Redesigning a nanobody against a Sphingomonas cell wall hydrolase

The target was a cell wall hydrolase from Sphingomonas: MTKRRSIVMRVLIVAAGVFGAQAATAAVPAADTPPITVAAATDPQEVECMAKAIVREAGNQPERGQVAIAQVIRTRMKSGRFAPSACGVVKQRGQFFDPDAYNPSRTTSRWTNAIRIATETLNGLGEEVAPGALFFRSARATLKQRIRIVQIADHIFYR

The starting nanobody, numbered sequentially like the target, was: EVQLVESGGGLVQPGGSLRLSCVGSGRYSRYNVMGWYRQAPGQEPEFLARIDDDGNTGYADSVKGRFTISRDLAKSTVYLQMDYLKPEDTAVYYCNALNLSSYEIAWGQGTQVTVSS

All structures and effects described here were computed from models of the interface, not measured.

Step 1 made V33D+N96L+A106W in the nanobody. V33 in CDR1 had rested on target R116, while in CDR3, N96 grazed target L125 and A106 met target A39. The combination was predicted to be deleterious. W106 reached target T37 as well as A39, but D33 barely met target R116, and binder Y103 lost its backbone hydrogen bonds to target T42 as the pose shifted. These losses may have outweighed the added packing.

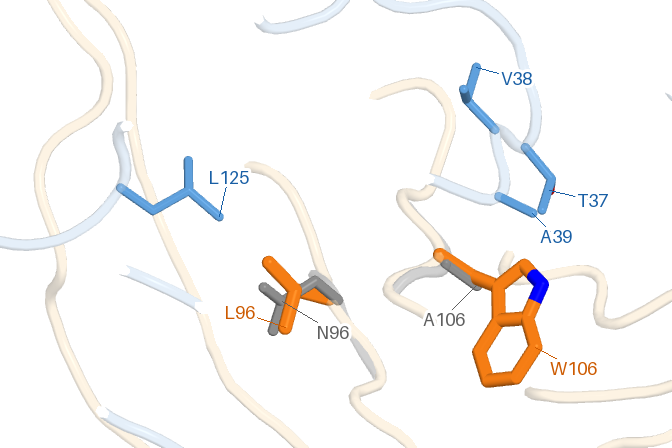
A106W and N96L near target T37, A39 and L125, with old side chains gray, new ones orange and target residues blue. Throughout, dashed lines are the polar contacts of just the one model drawn; the text follows the consensus of the predictions, so the two can differ.

Step 2 tried V33I+L98F+I105S. V33 and CDR3 residue L98 had shared target R116, with L98 also touching target T119. I105 had lain against target T119 and N123, its backbone hydrogen-bonded to target A40. The prediction was strongly deleterious, and the nanobody could not be placed reliably. Crowding at 98 or lost hydrophobic packing at 105 could have been responsible.

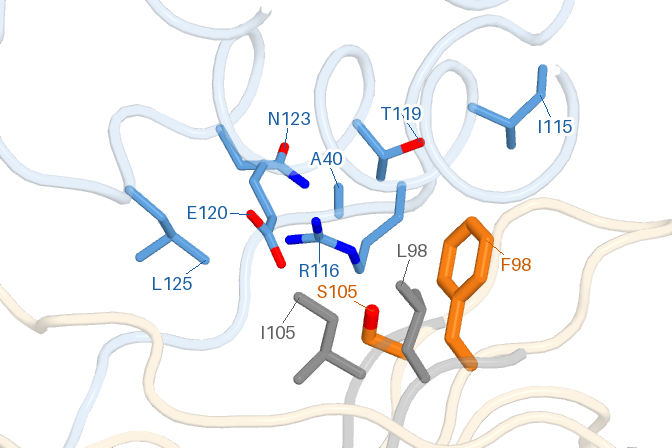
I105S and L98F near target A40, R116, T119 and N123.

Step 3 combined L98F+Y103K+A106Q. Besides the contacts of L98 and A106, this involved Y103 in CDR3, which had packed against target P44, V47 and I115 and hydrogen-bonded to target E48 and T42. This too was predicted to be strongly deleterious, with no dependable pose. Lysine probably suited the largely nonpolar tyrosine site poorly, although L98F was again a suspect.

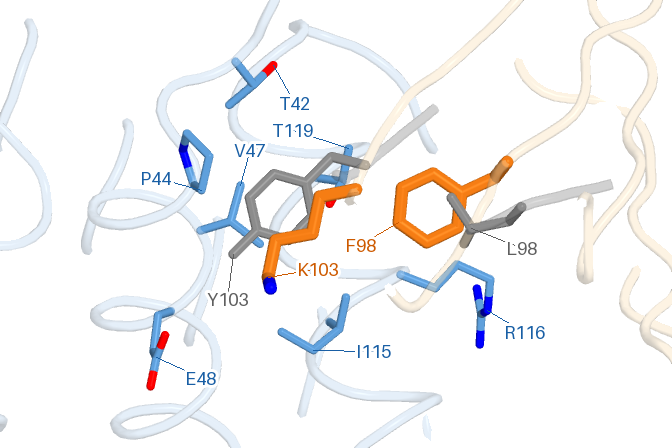
Y103K and L98F near target P44, V47, E48, I115 and R116.

Step 4 made the single change E104R, at a CDR3 residue that had lain along target A39, A40 and A41. It was predicted to be beneficial, and the variant became the incumbent. R104 only brushed target A41, and the backbone hydrogen bonds to target A40 and T42 disappeared. In the shifted pose, however, framework P45 met target I36 and binder L100 met target T112. The gain seemed to come from repositioning the nanobody, since the arginine formed no salt bridge.

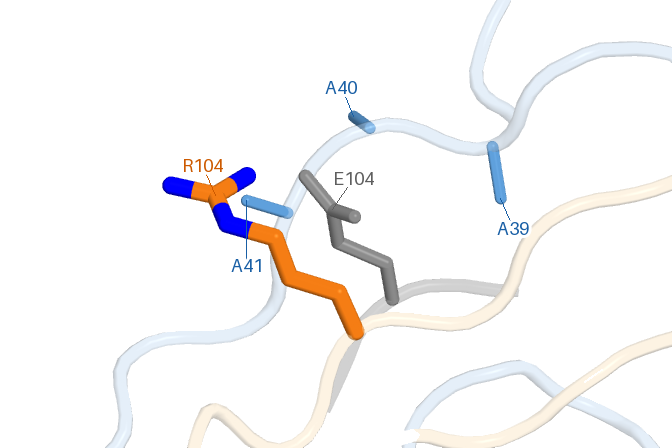
E104R beside target A39, A40 and A41.

Step 5 introduced N96T+L98D+L100R into this incumbent. N96 had been marginal, but the two leucines had covered a target helix, L98 at R116 and T119, and L100 at T112, I115 and R116. The predicted effect was strongly deleterious. No reliable pose emerged, plausibly because charged groups had replaced nonpolar packing and put another positive charge near target R116.

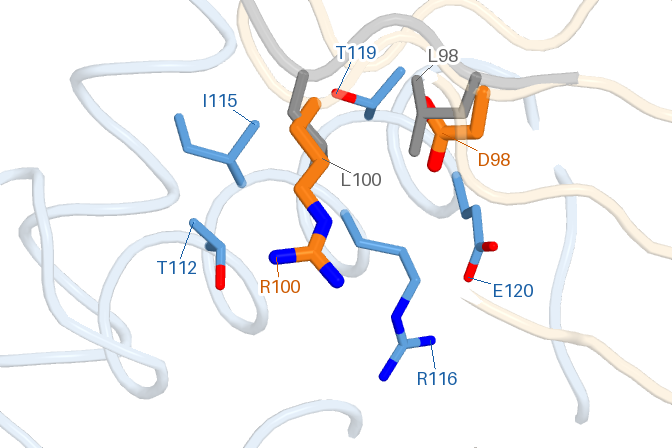
L100R and L98D near target T112, I115, R116 and T119.

Step 6 tested R50D+L98W+Y103V. R50 in CDR2 had formed a salt bridge with target E63 and leaned on target R116 despite their like charges, while L98 and Y103 held their helical sites. The set was predicted to be highly deleterious, leaving the binding mode unresolved. Charge reversal near target E63, extra bulk at 98 and loss of the ring at 103 were all possible causes.

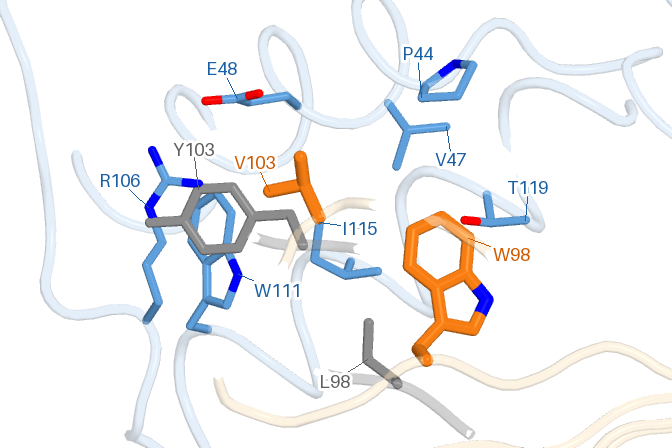
Y103V and L98W near target P44, V47, E48, I115 and T119.

Step 7 made R50K alone, keeping a positive charge where arginine had met target E63 and R116. Even this conservative change was predicted to be strongly deleterious. K50 kept the salt bridge but no longer packed against target R116. The pose moved, bringing binder F47 onto target G126, taking L100 off target T112 and placing binder D61 near the like-charged target E127. Charge alone was apparently insufficient, and arginine's flat guanidinium group may have helped set the pose.

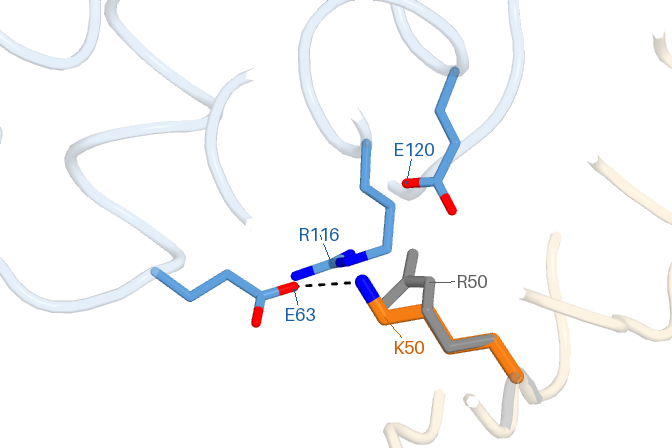
R50K among target E63, R116 and E120.

Step 8 applied L98Y+L100H+I105K to aliphatic residues that had lined the target helix from T112 to N123. A strongly deleterious effect was predicted, and no trustworthy complex was obtained. As in step 5, the helix seemed to prefer aliphatic partners to more polar ones, though no single change could be blamed.

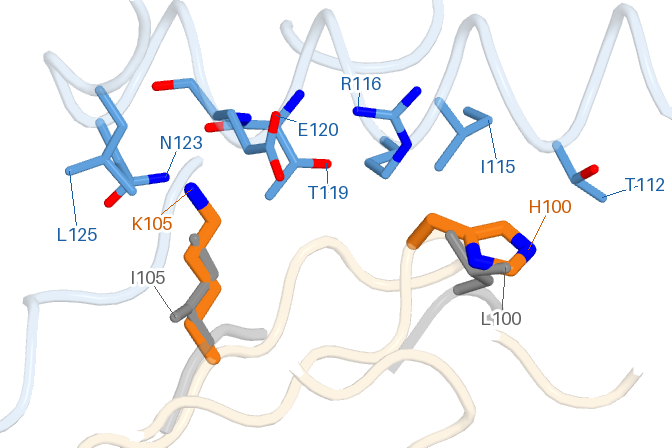
L100H and I105K near target T112, R116, T119 and N123.

Step 9 paired N96M+Y103I. N96 had skimmed target L125, and Y103 had engaged target P44, V47, E48 and I115. The pair was predicted to be markedly deleterious. M96 scarcely reached target E120, while I103 retained target P44 and V47 but lost I115 and the hydrogen bond to E48. Isoleucine was probably too short to span the site.

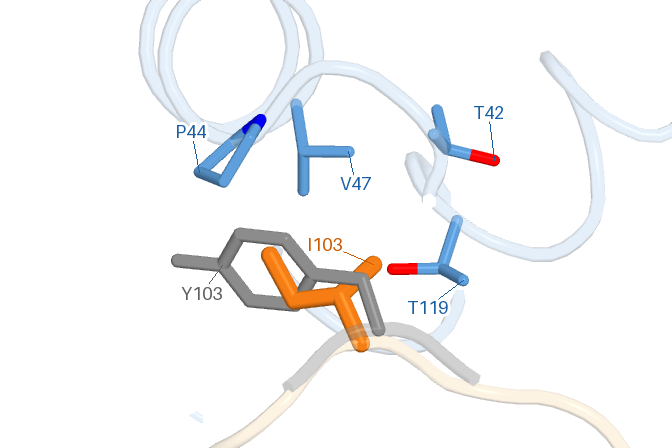
Y103I near target T42, P44, V47 and T119.

Step 10 made R50K+Y103F, altering the binder's partners for target E63 and E48, respectively. The outcome was again predicted to be strongly deleterious. K50 kept its contacts, and F103 kept the nonpolar packing and gained a backbone hydrogen bond to target T42. However, the bond to target E48 vanished, and framework P45, Y94 and W107 all left target I36. Because R50K had been damaging alone, the cost of removing the hydroxyl remained uncertain.

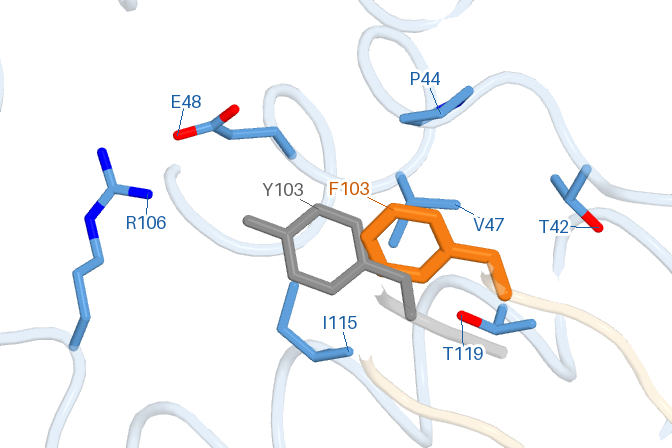
Y103F near target T42, P44, V47, E48 and I115.

Step 11 tried Y103I+R104Y, replacing the tyrosine bonded to target E48 and the arginine that brushed target A41. The models predicted a strongly deleterious result. I103 touched target P44, V47 and T119 but neither E48 nor I115, and Y104 found no lasting partner. The resemblance to step 9 pointed to the loss of Y103.

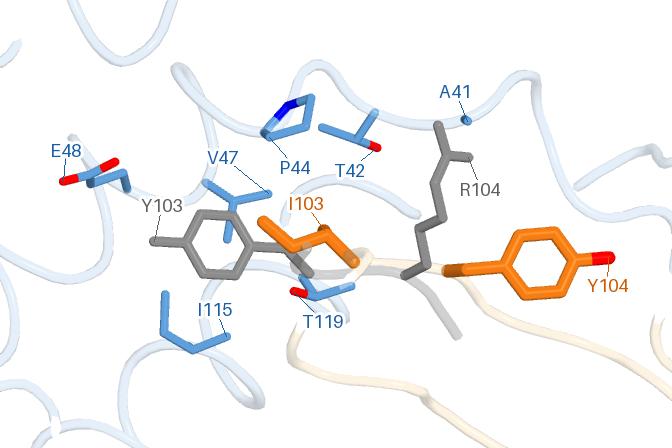
Y103I and R104Y near target A41, P44, V47, E48 and T119.

Step 12 introduced V33I+D53N. V33 had rested on target R116, whereas D53 in CDR2 had made no stable contact. Predicted to be beneficial, both changes joined the incumbent. I33 still packed against target R116, N53 stayed free, and binder L100 slipped off that arginine as the pose adjusted. A larger aliphatic group may have fitted better, but its effect could not be separated from removing the charge at 53.

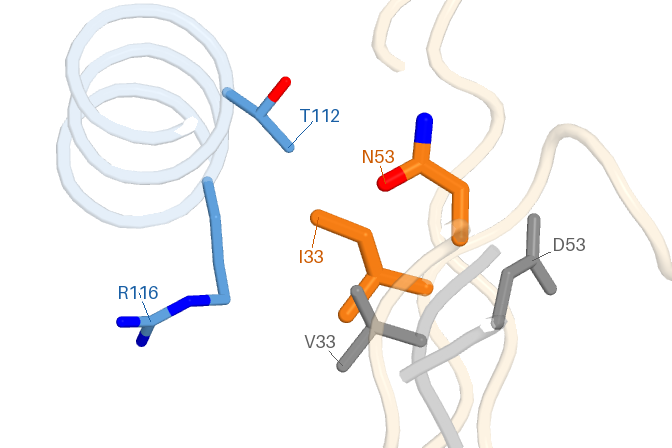
V33I and D53N with target T112 and R116.

Step 13 made S29F+N99S+S101R, at positions in CDR1 and CDR3 that had no persistent contact with the target. The set was predicted to be beneficial and was carried forward. The pose shifted, but none of the new residues engaged the target steadily, so the contacts did not explain the gain.

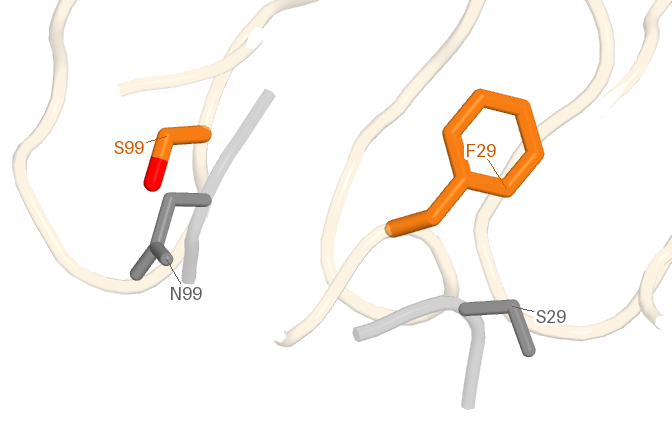
S29F and N99S, with no target residue near enough to be drawn.

Step 14 tested I33D alone, at the residue lying against target R116. The change was predicted to be strongly deleterious. As in step 1, D33 hardly touched the arginine, and no salt bridge formed. This position apparently needed nonpolar packing against the arginine more than an opposite charge.

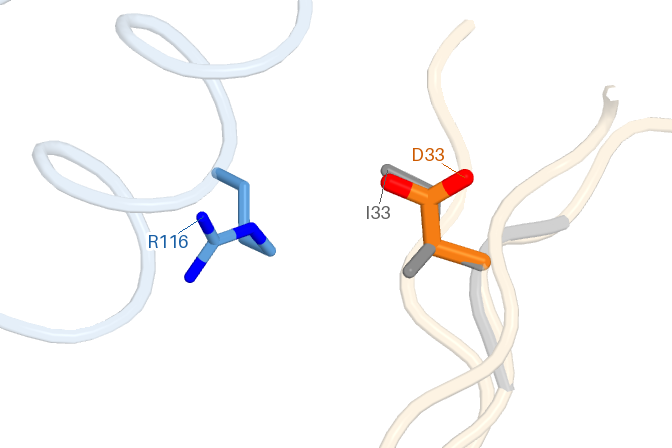
I33D beside target R116.

Step 15 combined I33V+R104W, where I33 had contacted target R116 and R104 had grazed target A41. The prediction was deleterious. V33 still met target R116, W104 only skimmed target A40, and binder L98 gained target E120 in a shifted pose. The result was consistent with a preference for isoleucine at 33, although the tryptophan could equally have been responsible.

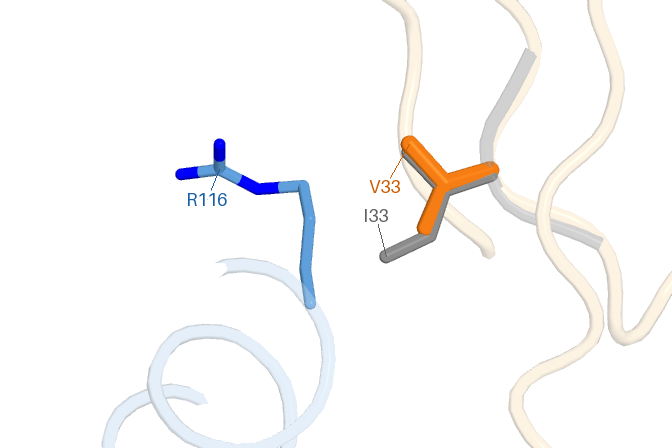
I33V beside target R116.

Step 16 made N32D+N56S, in CDR1 and CDR2, where neither asparagine had held a steady target contact. The pair was predicted to be neutral, and the incumbent was retained. The new residues also lacked stable contacts, which probably accounted for the indifference.

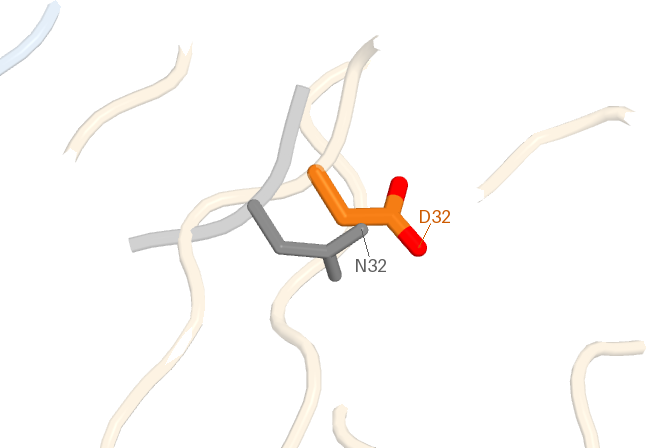
N32D, with no target residue near enough to be drawn.

Step 17 tried I33W+Y103F+R104I, replacing the partner of target R116, the tyrosine bonded to target E48 and the light contact with target A41. Together they were predicted to be strongly deleterious. W33 added target N113 and I104 settled on target A41, but F103 kept only target P44 and I115, losing V47 and E48. The added packing may not have compensated for the weakened tyrosine site.

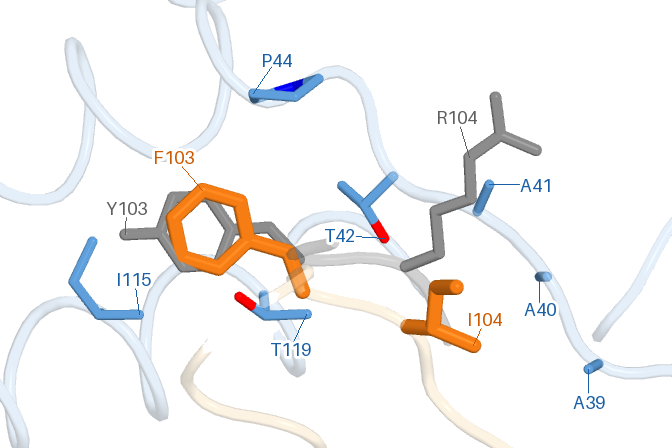
Y103F and R104I near target A41, P44 and I115.

The best design was the incumbent from step 13, predicted to be far better than the start and to have a confidently modelled interface. It carried S29F+V33I+D53N+N99S+S101R+E104R: EVQLVESGGGLVQPGGSLRLSCVGSGRYFRYNIMGWYRQAPGQEPEFLARIDNDGNTGYADSVKGRFTISRDLAKSTVYLQMDYLKPEDTAVYYCNALSLRSYRIAWGQGTQVTVSS

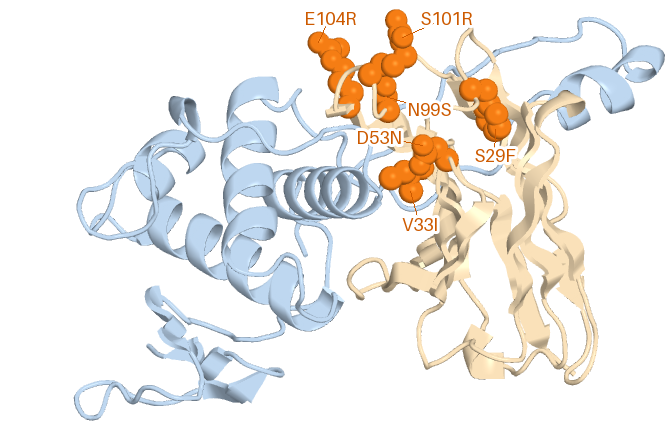
The final complex, with the target pale blue, the binder pale orange and side chains that differ from the start as orange spheres.

Overall, the predictions favored a binder that laid aliphatic side chains along the target helix, with I33 on R116, L98 on R116 and T119, L100 on T112, and I105 on T119 and N123. They favored tyrosine at 103, spanning target P44, V47 and I115 while hydrogen-bonding to E48, and arginine over lysine at 50, paired with target E63. Framework P45, Y94 and W107 gathered around target I36, with binder Y37 and W107 covering target L125. Arginine was preferred to glutamate at 104 despite making little contact. The clearest things to avoid were aspartate at 33 and lysine at 50. Replacing Y103, or putting polar or aromatic residues at 98, 100 or 105, was also disfavored wherever it was tried, although those changes were tested only in combinations.